# Side-chain replacements in an antibody against an Amycolatopsis DUF2188 protein

The target is a DUF2188 domain-containing protein from Amycolatopsis.

Target sequence: MAEGDVQTFYSERDGKWKNQVEGRKRASSTSDTKAEAQQAGRELAKNRGVTHVVRKKDGEIAETHDYS

Starting antibody Fv, numbered sequentially along each chain: VH: QVQLQESGPGLVKPSETLSLTCAVSGHSISSGFYWGWIRQPPGRGLEWIGSIFSDGTTYTNPSLKSRATISVDTSKNQFSLKLNSVTAADTAVYYCARLGVVDSSLPYWGQGTLVTVSS VL: DIQLTQSPSFLSASVGDRVTIICRASQGDDYYLAWYQQKPGKAPKLLIYADDFLKSGVPSRFSGSGSGTEFTLTISSLQPEDFATYYCQQANIRSWTFGQGTKVEIK

Folding the sequences together gives this model.
Amino acid sequence: MAEGDVQTFYSERDGKWKNQVEGRKRASSTSDTKAEAQQAGRELAKNRGVTHVVRKKDGEIAETHDYS
Amino acid sequence: QVQLQESGPGLVKPSETLSLTCAVSGHSISSGFYWGWIRQPPGRGLEWIGSIFSDGTTYTNPSLKSRATISVDTSKNQFSLKLNSVTAADTAVYYCARLGVVDSSLPYWGQGTLVTVSS
Amino acid sequence: DIQLTQSPSFLSASVGDRVTIICRASQGDDYYLAWYQQKPGKAPKLLIYADDFLKSGVPSRFSGSGSGTEFTLTISSLQPEDFATYYCQQANIRSWTFGQGTKVEIK
């Protein structure tokens, strides 16, 4: 996984699903559900031409989609 | 539960290569985390050496980049460190670790193994 | 690259004291900060991550605060088992940077 890729993950600290561009501290979006966050993350990765990584709550990668 | 165990020679001669392997159990090395090496000279602070992803992508502390090579063997669920041209300054406890993911997943540390560089 | 400087490097305090350790980063806050406790002969133990979030199972007398370039670990009432060296760390998914450590001794 590389800098600039989009991650969809669950934040234990904030109790929210987040999308984050790797290399940035602030999330690009937050959502209450995985499904909402995953959809937003997919669109962000497509628009950026990068890989979209979707993680389970335990941090393991569940899905990887390359839009480059 | 993720468990990490360092292994390798406890004594290495000056100018030779230090080689360590971390065996990962209870968890796949291909699960989507970076895997790292950290060292601590006796009585001194912690120093991150470098990290590797299951596809071979690596990041290395600039202070060690010319001497350190990190590799991964996904079939054995292991990753390794080689440190070239060692001196007494490379004597340390070496830890392997699974790095965390943002504010989502916690890091896990091995127990550490002492490597002494001595004639 | 980011350098983390802790102050003090060494302190001695009595049981019950409020203890404060400061971690300063050389650059802006691009990564999350964590605090570790390490006792002799053992691997570091995570206390606080994501700047100020207390790890489950860690006593509530430990707290973290701060943002930007300055972060603080506080022990509200020092206990004998808190004798240890404390490290701050900035981390992302692929790389770590540690402060030089603060050794805490109990009088």
């Amino acid at each position: 996984m590389a800098e600039g890729d989009v991650q969809t993950f669950y934040s234990e600290r904030d109790g929210k699903w987040k999308n984050q561009v790797e290399g940035r501290k602030r999330a690009s979006s937050t959502s209450d559900t995985k499904a909402e966050a995953q959809q937003a993350g997919r669109e962000l990765a497509k628009n950026r031409g990068v890989t979209h990584v979707v993680r389970k709550k335990d941090g393991e990668i569940a899905e990887t989609h390359d839009y480059s | 539960q993720v468990q990490l165990q360092e292994s390798g020679p406890g004594l290495v001669k000056p100018s030779e290569t230090l080689s360590l392997t971390c065996a990962v159990s209870g968890h796949s090395i291909s699960s989507g985390f970076y895997w790292g090496w950290i060292r601590q000279p006796p009585g001194r602070g912690l120093e991150w050496i470098g990290s590797i992803f299951s596809d071979g992508t690596t990041y290395t502390n600039p202070s060690l980049k010319s001497r350190a090579t990190i590799s991964v063997d996904t079939s054995k669920n292991q990753f390794s460190l080689k440190l070239n041209s060692v001196t007494a300054a490379d004597t340390a406890v070496y830890y392997c670790a699974r790095l965390g993911v943002v504010d989502s997943s916690l890091p896990y540390w091995g127990q550490g193994t002492l490597v002494t560089v001595s004639s | 690259d980011i350098q983390l400087t802790q102050s003090p490097s060494f302190l001695s305090a009595s049981v019950g004291d409020r203890v404060t350790i400061i971690c300063r980063a050389s650059q802006g806050d691009d990564y999350y900060l964590a605090w570790y406790q390490q006792k002799p002969g053992k691997a570091p133990k995570l206390l606080i991550y994501a700047d100020d979030f207390l790890k489950s199972g860690v006593p509530s007398r430990f707290s973290g605060s701060g943002s930007g370039t300055e972060f603080t670990l506080t022990i509200s009432s020092l206990q004998p088992e808190d004798f240890a060296t404390y490290y701050c760390q900035q981390a992302n998914i692929r790389s770590w940077t540690f402060g030089q450590g603060t050794k805490v001794e109990i009088k």

All structures and outcomes here come from computation, so the rankings reflect predicted interfaces rather than measured affinities.

1. The first mutant combined heavy-chain V101N in CDR-H3 with light-chain F53L in CDR-L2, and it ranked worse than the starting design. V101 had rested against the target's R55, and F53 against the target's R13. After the replacements, the model could not place the antibody reliably, so there were no new contacts to compare. Losing nonpolar surface against those arginines may have mattered, but neither replacement could be singled out. The starting design remained the running best.

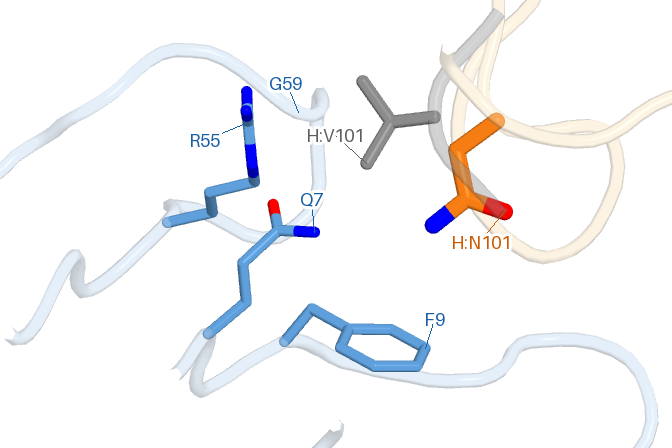
Heavy-chain V101N near target Q7, F9, R55 and G59, with the old side chain in gray, the new one in orange and target residues in blue. These views use one predicted model apiece and draw its polar contacts as dashes; the text follows the consensus of the predictions, so the two can differ.

2. With heavy-chain V102Y in CDR-H3 and light-chain I93V in CDR-L3, the antibody was more likely to bind, by the model. Valine at 102 had touched only the target's F9, whereas tyrosine reached both F9 and S11 and made a backbone hydrogen bond with Q20. The smaller light-chain V93 stayed against target E22 and traded M1 for E3.

Neighboring contacts shifted too. Heavy-chain V101 gained a backbone hydrogen bond to target Q7 and contact with F9 and G59, while heavy-chain D103 let go of S11 and E12. An aromatic ring plausibly covered the strand surface around F9 better than valine had, although the credit belonged to the pair. Both replacements entered the running best.

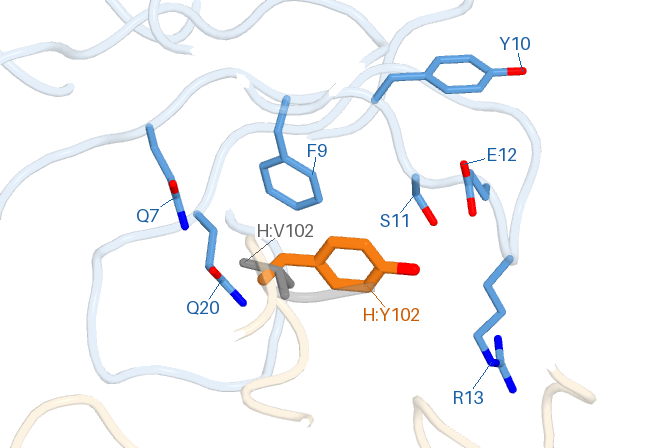
Heavy-chain V102Y beside target Q7, F9, Y10, S11, E12, R13 and Q20.

3. Pairing heavy-chain S31N in CDR-H1 with light-chain D51Y in CDR-L2 gave a mutant inferior by the score. N31 kept serine's contact with target E60 and its backbone hydrogen bond with I61, and added a hydrogen bond to E60. In the light chain, however, the salt bridge from D51 to target K25 became a hydrogen bond from a neutral tyrosine, and Y49 and F53 lost touch with target E12. Giving up a charge pair may have cost more than the asparagine supplied. Neither replacement was kept.

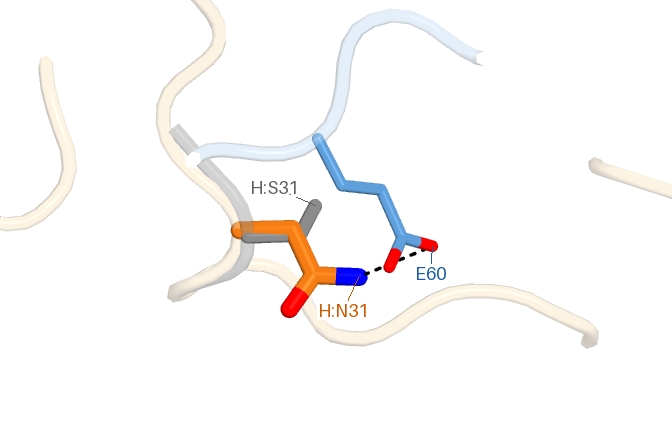
Heavy-chain S31N next to target E60.

4. Heavy-chain F53M in CDR-H2, together with light-chain F53L, was expected to make a weaker binder than the running best. In the heavy chain, methionine lay against target M1 just as phenylalanine had. In the light chain, leucine still met target R13 but no longer reached E12. A flat ring can cover the carbon stems of long charged side chains, and leucine may have covered less, though the heavy-chain replacement could also have contributed. Both phenylalanines stayed.

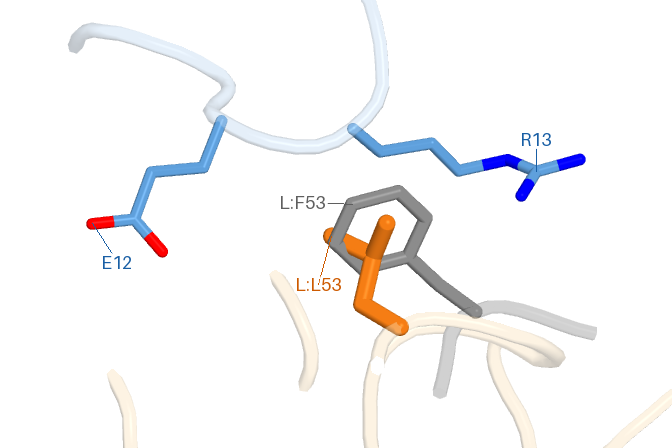
Light-chain F53L with target E12 and R13.

5. On its own, light-chain F53D ranked worse. The aspartate formed a salt bridge with target R13, but the ring's contact with E12 disappeared, as did the hydrogen bond from light-chain Y49 to E12. Heavy-chain V101 and Y102 also lost contact with target G59 and S11, respectively, while light-chain D29 gained a backbone hydrogen bond with K25.

The target's R13 already had an acidic partner in light-chain D52 from the start, and another acid so near target E12 may have been unwelcome. Since leucine had also lost E12, the simplest reading was that this position benefited from a broad ring spanning both residues. F53 was retained.

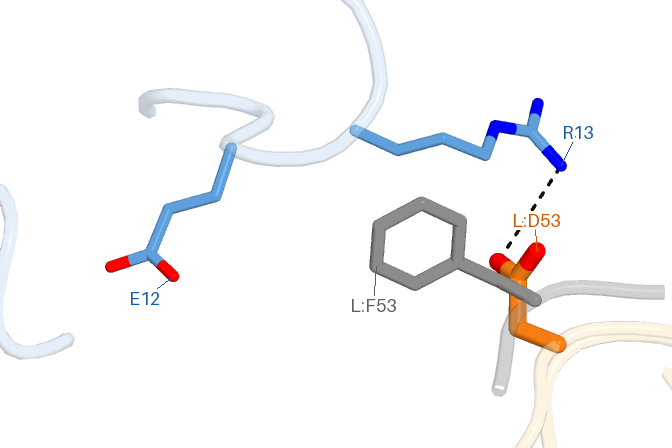
Light-chain F53D with target E12 and R13.

6. The mutant carrying light-chain Y32S in CDR-L1 and light-chain A50Y in CDR-L2 was far less likely to bind, by the model. Y32 had lain against target K25, but the short serine held no lasting contact with the target. Tyrosine at 50 only repeated what alanine had done, touching R13 and making a backbone hydrogen bond with it. Heavy-chain V101 also lost its bond to target Q7. Uncovering the lysine was a plausible cause, though added bulk at 50 could not be excluded. The pair was dropped.

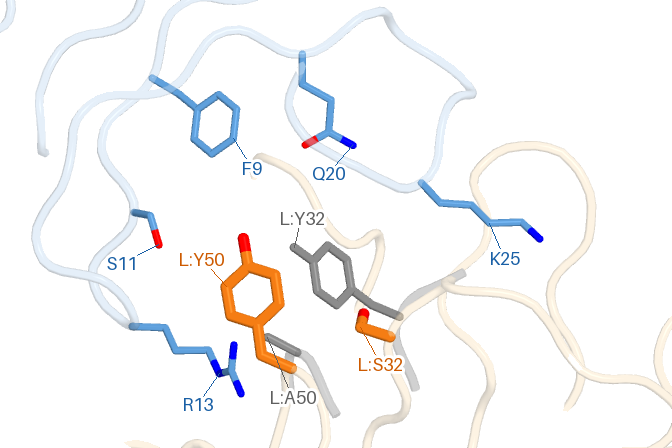
Light-chain A50Y and Y32S among target F9, S11, R13, Q20 and K25.

7. Heavy-chain P107K in CDR-H3 plus light-chain Y32W proved superior by the score. Tryptophan preserved the packing against target K25 and added a hydrogen bond to its backbone, and light-chain D29 formed a salt bridge with the same lysine. Heavy-chain K107 only grazed target E12, where proline had made no lasting contact. Hydrogen bonds from heavy-chain D55 to target M1 and from heavy-chain V101 to target Q7 were lost.

A large ring suits lysine, offering a face for both its carbon chain and its positive charge. That made W32 an attractive explanation, but it was not tested apart from K107. Both were carried into the running best.

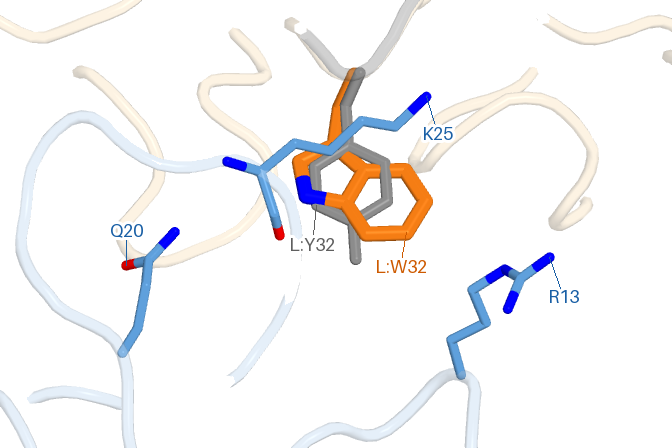
Light-chain Y32W near target R13, Q20 and K25.

8. Next came heavy-chain Y102I with light-chain W96I in CDR-L3, a mutant expected to be a stronger binder. Isoleucine at 102 touched target F9 and Q20, as tyrosine had in the running best, and neither residue at light-chain 96 had a stable target contact.

The differences lay elsewhere. Light-chain D30 settled against target R24 and hydrogen-bonded to the K25 backbone, and heavy-chain D55 regained its bond to the M1 backbone. Meanwhile, heavy-chain H27 lost its hydrogen bond to target E60, and the salt bridge from light-chain D29 to K25 broke. Contacts at the replaced positions did not explain the gain. This mutant became the running best.

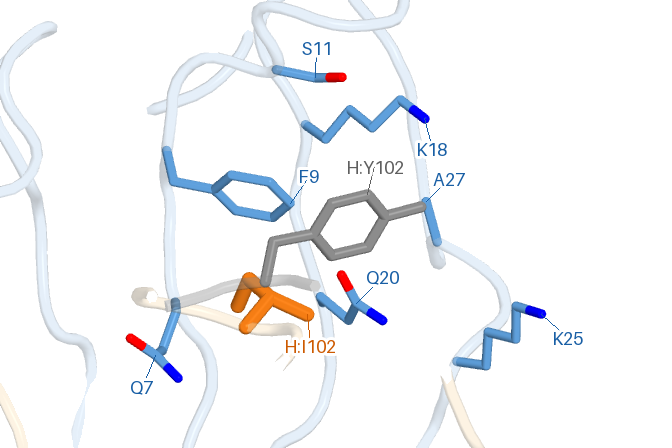
Heavy-chain Y102I amid target Q7, F9, S11, K18, Q20, K25 and A27.

9. The single replacement heavy-chain F33Q, in CDR-H1, left the antibody less likely to bind, by the model. Phenylalanine had lain across the target's G59 and E60, which glutamine merely brushed, and heavy-chain I102 lost contact with target Q20. Having no side chain, glycine leaves a patch of backbone open for a flat ring to rest on. A flexible, polar glutamine was probably a poor substitute there, and F33 stayed.

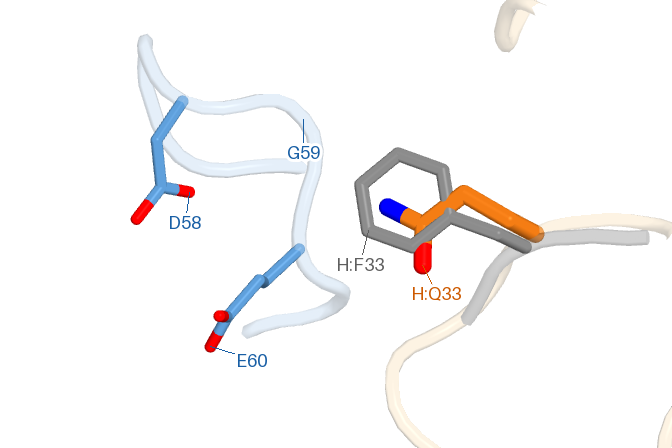
Heavy-chain F33Q beside target D58, G59 and E60.

10. A much worse ranking followed from heavy-chain I102K combined with light-chain D30L in CDR-L1. Lysine at 102 still touched target F9 but lost Q20. Leucine at 30 gave up both the contact with target R24 and the hydrogen bond to the K25 backbone, leaving only a glancing touch on K25. The mutant had put a charge against an aromatic patch and removed an acid from beside a basic loop, and either could have hurt. Both replacements were discarded.

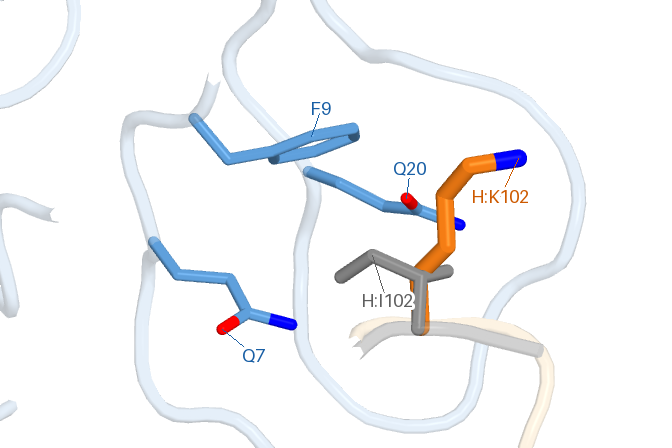
Heavy-chain I102K near target Q7, F9 and Q20.

11. Restoring tyrosine with heavy-chain I102Y gave a mutant superior by the score. The ring packed against target F9 without isoleucine's contact to Q20, but other heavy-chain residues gained ground. T57 met target A2, Y59 hydrogen-bonded to the E3 backbone, and V101 recovered its backbone hydrogen bond with Q7. Tyrosine may have seated the heavy chain better as a whole, and it joined the running best.

This mutant differed from the one in trial 7 only by light-chain W96I. The gain in trial 8 therefore appeared to have come from that replacement, perhaps through an indirect effect on loop shape.

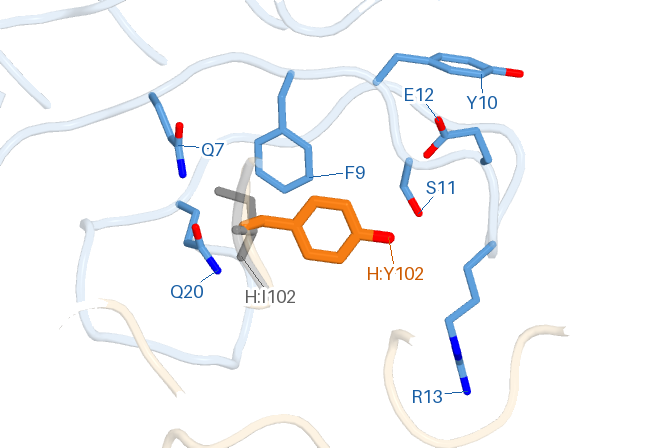
Heavy-chain I102Y beside target Q7, F9, Y10, S11, E12, R13 and Q20.

12. Light-chain Y31E, in CDR-L1, ranked about level with the running best. Tyrosine and glutamate each made the same backbone hydrogen bond with target K25, and the new acid formed no salt bridge. The position seemed to contribute through its main chain, which would explain why such different side chains were interchangeable. Y31 was left in place.

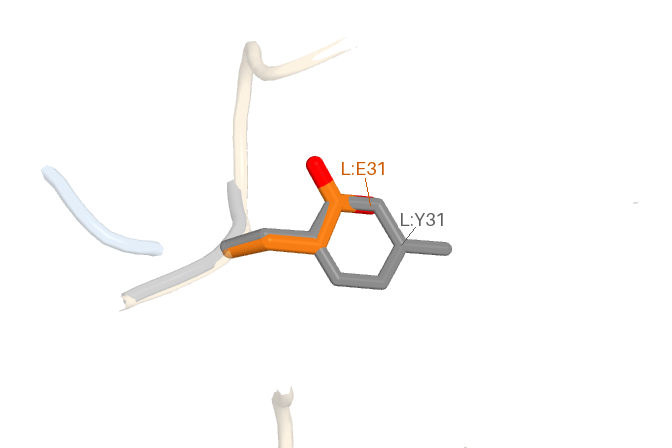
Light-chain Y31E, with no target residue close enough to be drawn.

13. Heavy-chain V101H was about as likely to bind as the running best, by the model. Histidine reproduced valine's backbone hydrogen bond with target Q7 and its packing against F9, R55 and G59. The site evidently had room for a larger, more polar residue, so polarity alone was an unconvincing explanation for the result with asparagine in trial 1. With nothing gained, V101 remained.

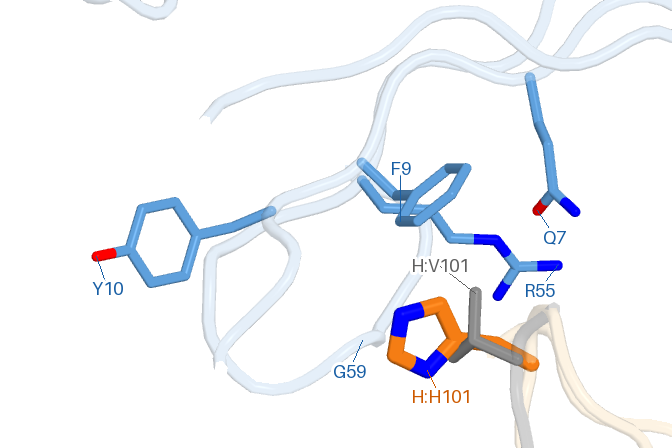
Heavy-chain V101H among target Q7, F9, Y10, R55 and G59.

14. Heavy-chain F33L with light-chain R94F in CDR-L3 was expected to be a weaker binder. Leucine kept contact with target G59 but fell short of E60. Phenylalanine at 94 lay against target E3 and G23, yet could not reproduce arginine's salt bridge to E3 or its hydrogen bond to the G23 backbone.

Heavy-chain Y34 switched its hydrogen bond from target M1 to E22, and heavy-chain T57 and Y59 lost A2 and E3. A looser hold on the target's N-terminus and poorer cover at E60 could both have contributed. Neither replacement was adopted.

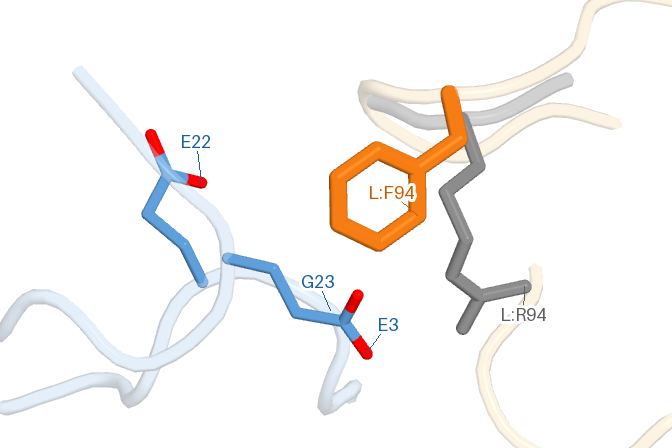
Light-chain R94F with target E3, E22 and G23.

15. Heavy-chain F33D alongside light-chain D51Y was far inferior by the score. Aspartate at 33 made no lasting target contact, and it brought a negative charge toward the loop bearing target D58 and E60. Light-chain Y51 packed against target K25 and hydrogen-bonded to it, but the salt bridge was again gone.

In the heavy chain, H27 lost target E60 and Y59 lost E3, while T57 moved from A2 to M1 and Y34 bonded to E22. The drop agreed with earlier results at both positions, though it could not be divided between them. The running best was unchanged.

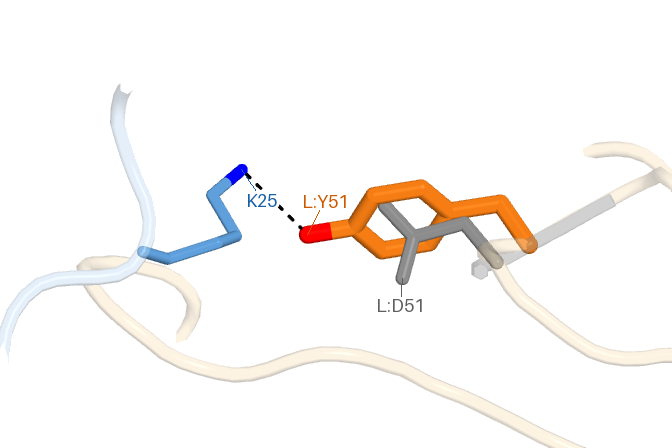
Light-chain D51Y next to target K25.

The best design overall was the mutant from trial 11, which ranked far better than the start and had a confidently predicted interface. It carried heavy-chain V102Y and P107K, and light-chain Y32W, I93V and W96I.

Final sequence: VH: QVQLQESGPGLVKPSETLSLTCAVSGHSISSGFYWGWIRQPPGRGLEWIGSIFSDGTTYTNPSLKSRATISVDTSKNQFSLKLNSVTAADTAVYYCARLGVYDSSLKYWGQGTLVTVSS VL: DIQLTQSPSFLSASVGDRVTIICRASQGDDYWLAWYQQKPGKAPKLLIYADDFLKSGVPSRFSGSGSGTEFTLTISSLQPEDFATYYCQQANVRSITFGQGTKVEIK

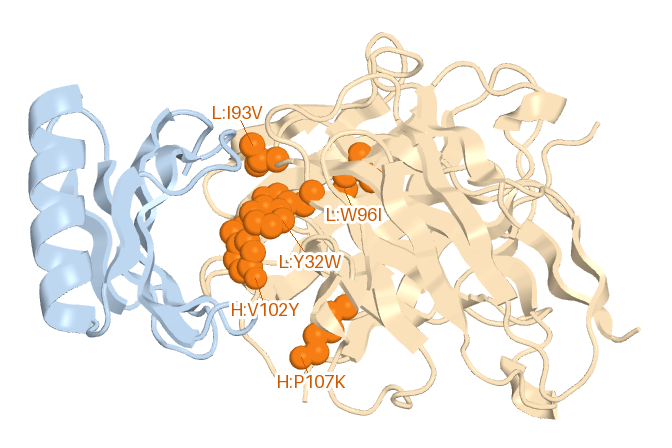
The whole final complex, with the target in pale blue, the antibody in pale orange and side chains that differ from the start as orange spheres.

Against this target, the predictions favored aromatic rings at key positions: heavy-chain F33 over target G59 and E60, heavy-chain Y102 against F9, and light-chain F53 across E12 and R13. Each of these outranked an alternative in a single replacement. Light-chain W32 against target K25 fitted the same pattern, though it was tested only in a pair.

Around those rings, the favored designs kept complementary charges, with light-chain D51 paired to target K25, D52 to R13 and R94 to E3, and light-chain D30 beside R24 and K25. Heavy-chain 101 accepted valine or histidine, light-chain 31 accepted tyrosine or glutamate, and light-chain 96 did better as isoleucine than tryptophan without holding the target directly. The predictions argued against trading the key rings for small or charged side chains, even to gain a salt bridge. More tentatively, they also disfavored swapping the existing charged partners for neutral bulk.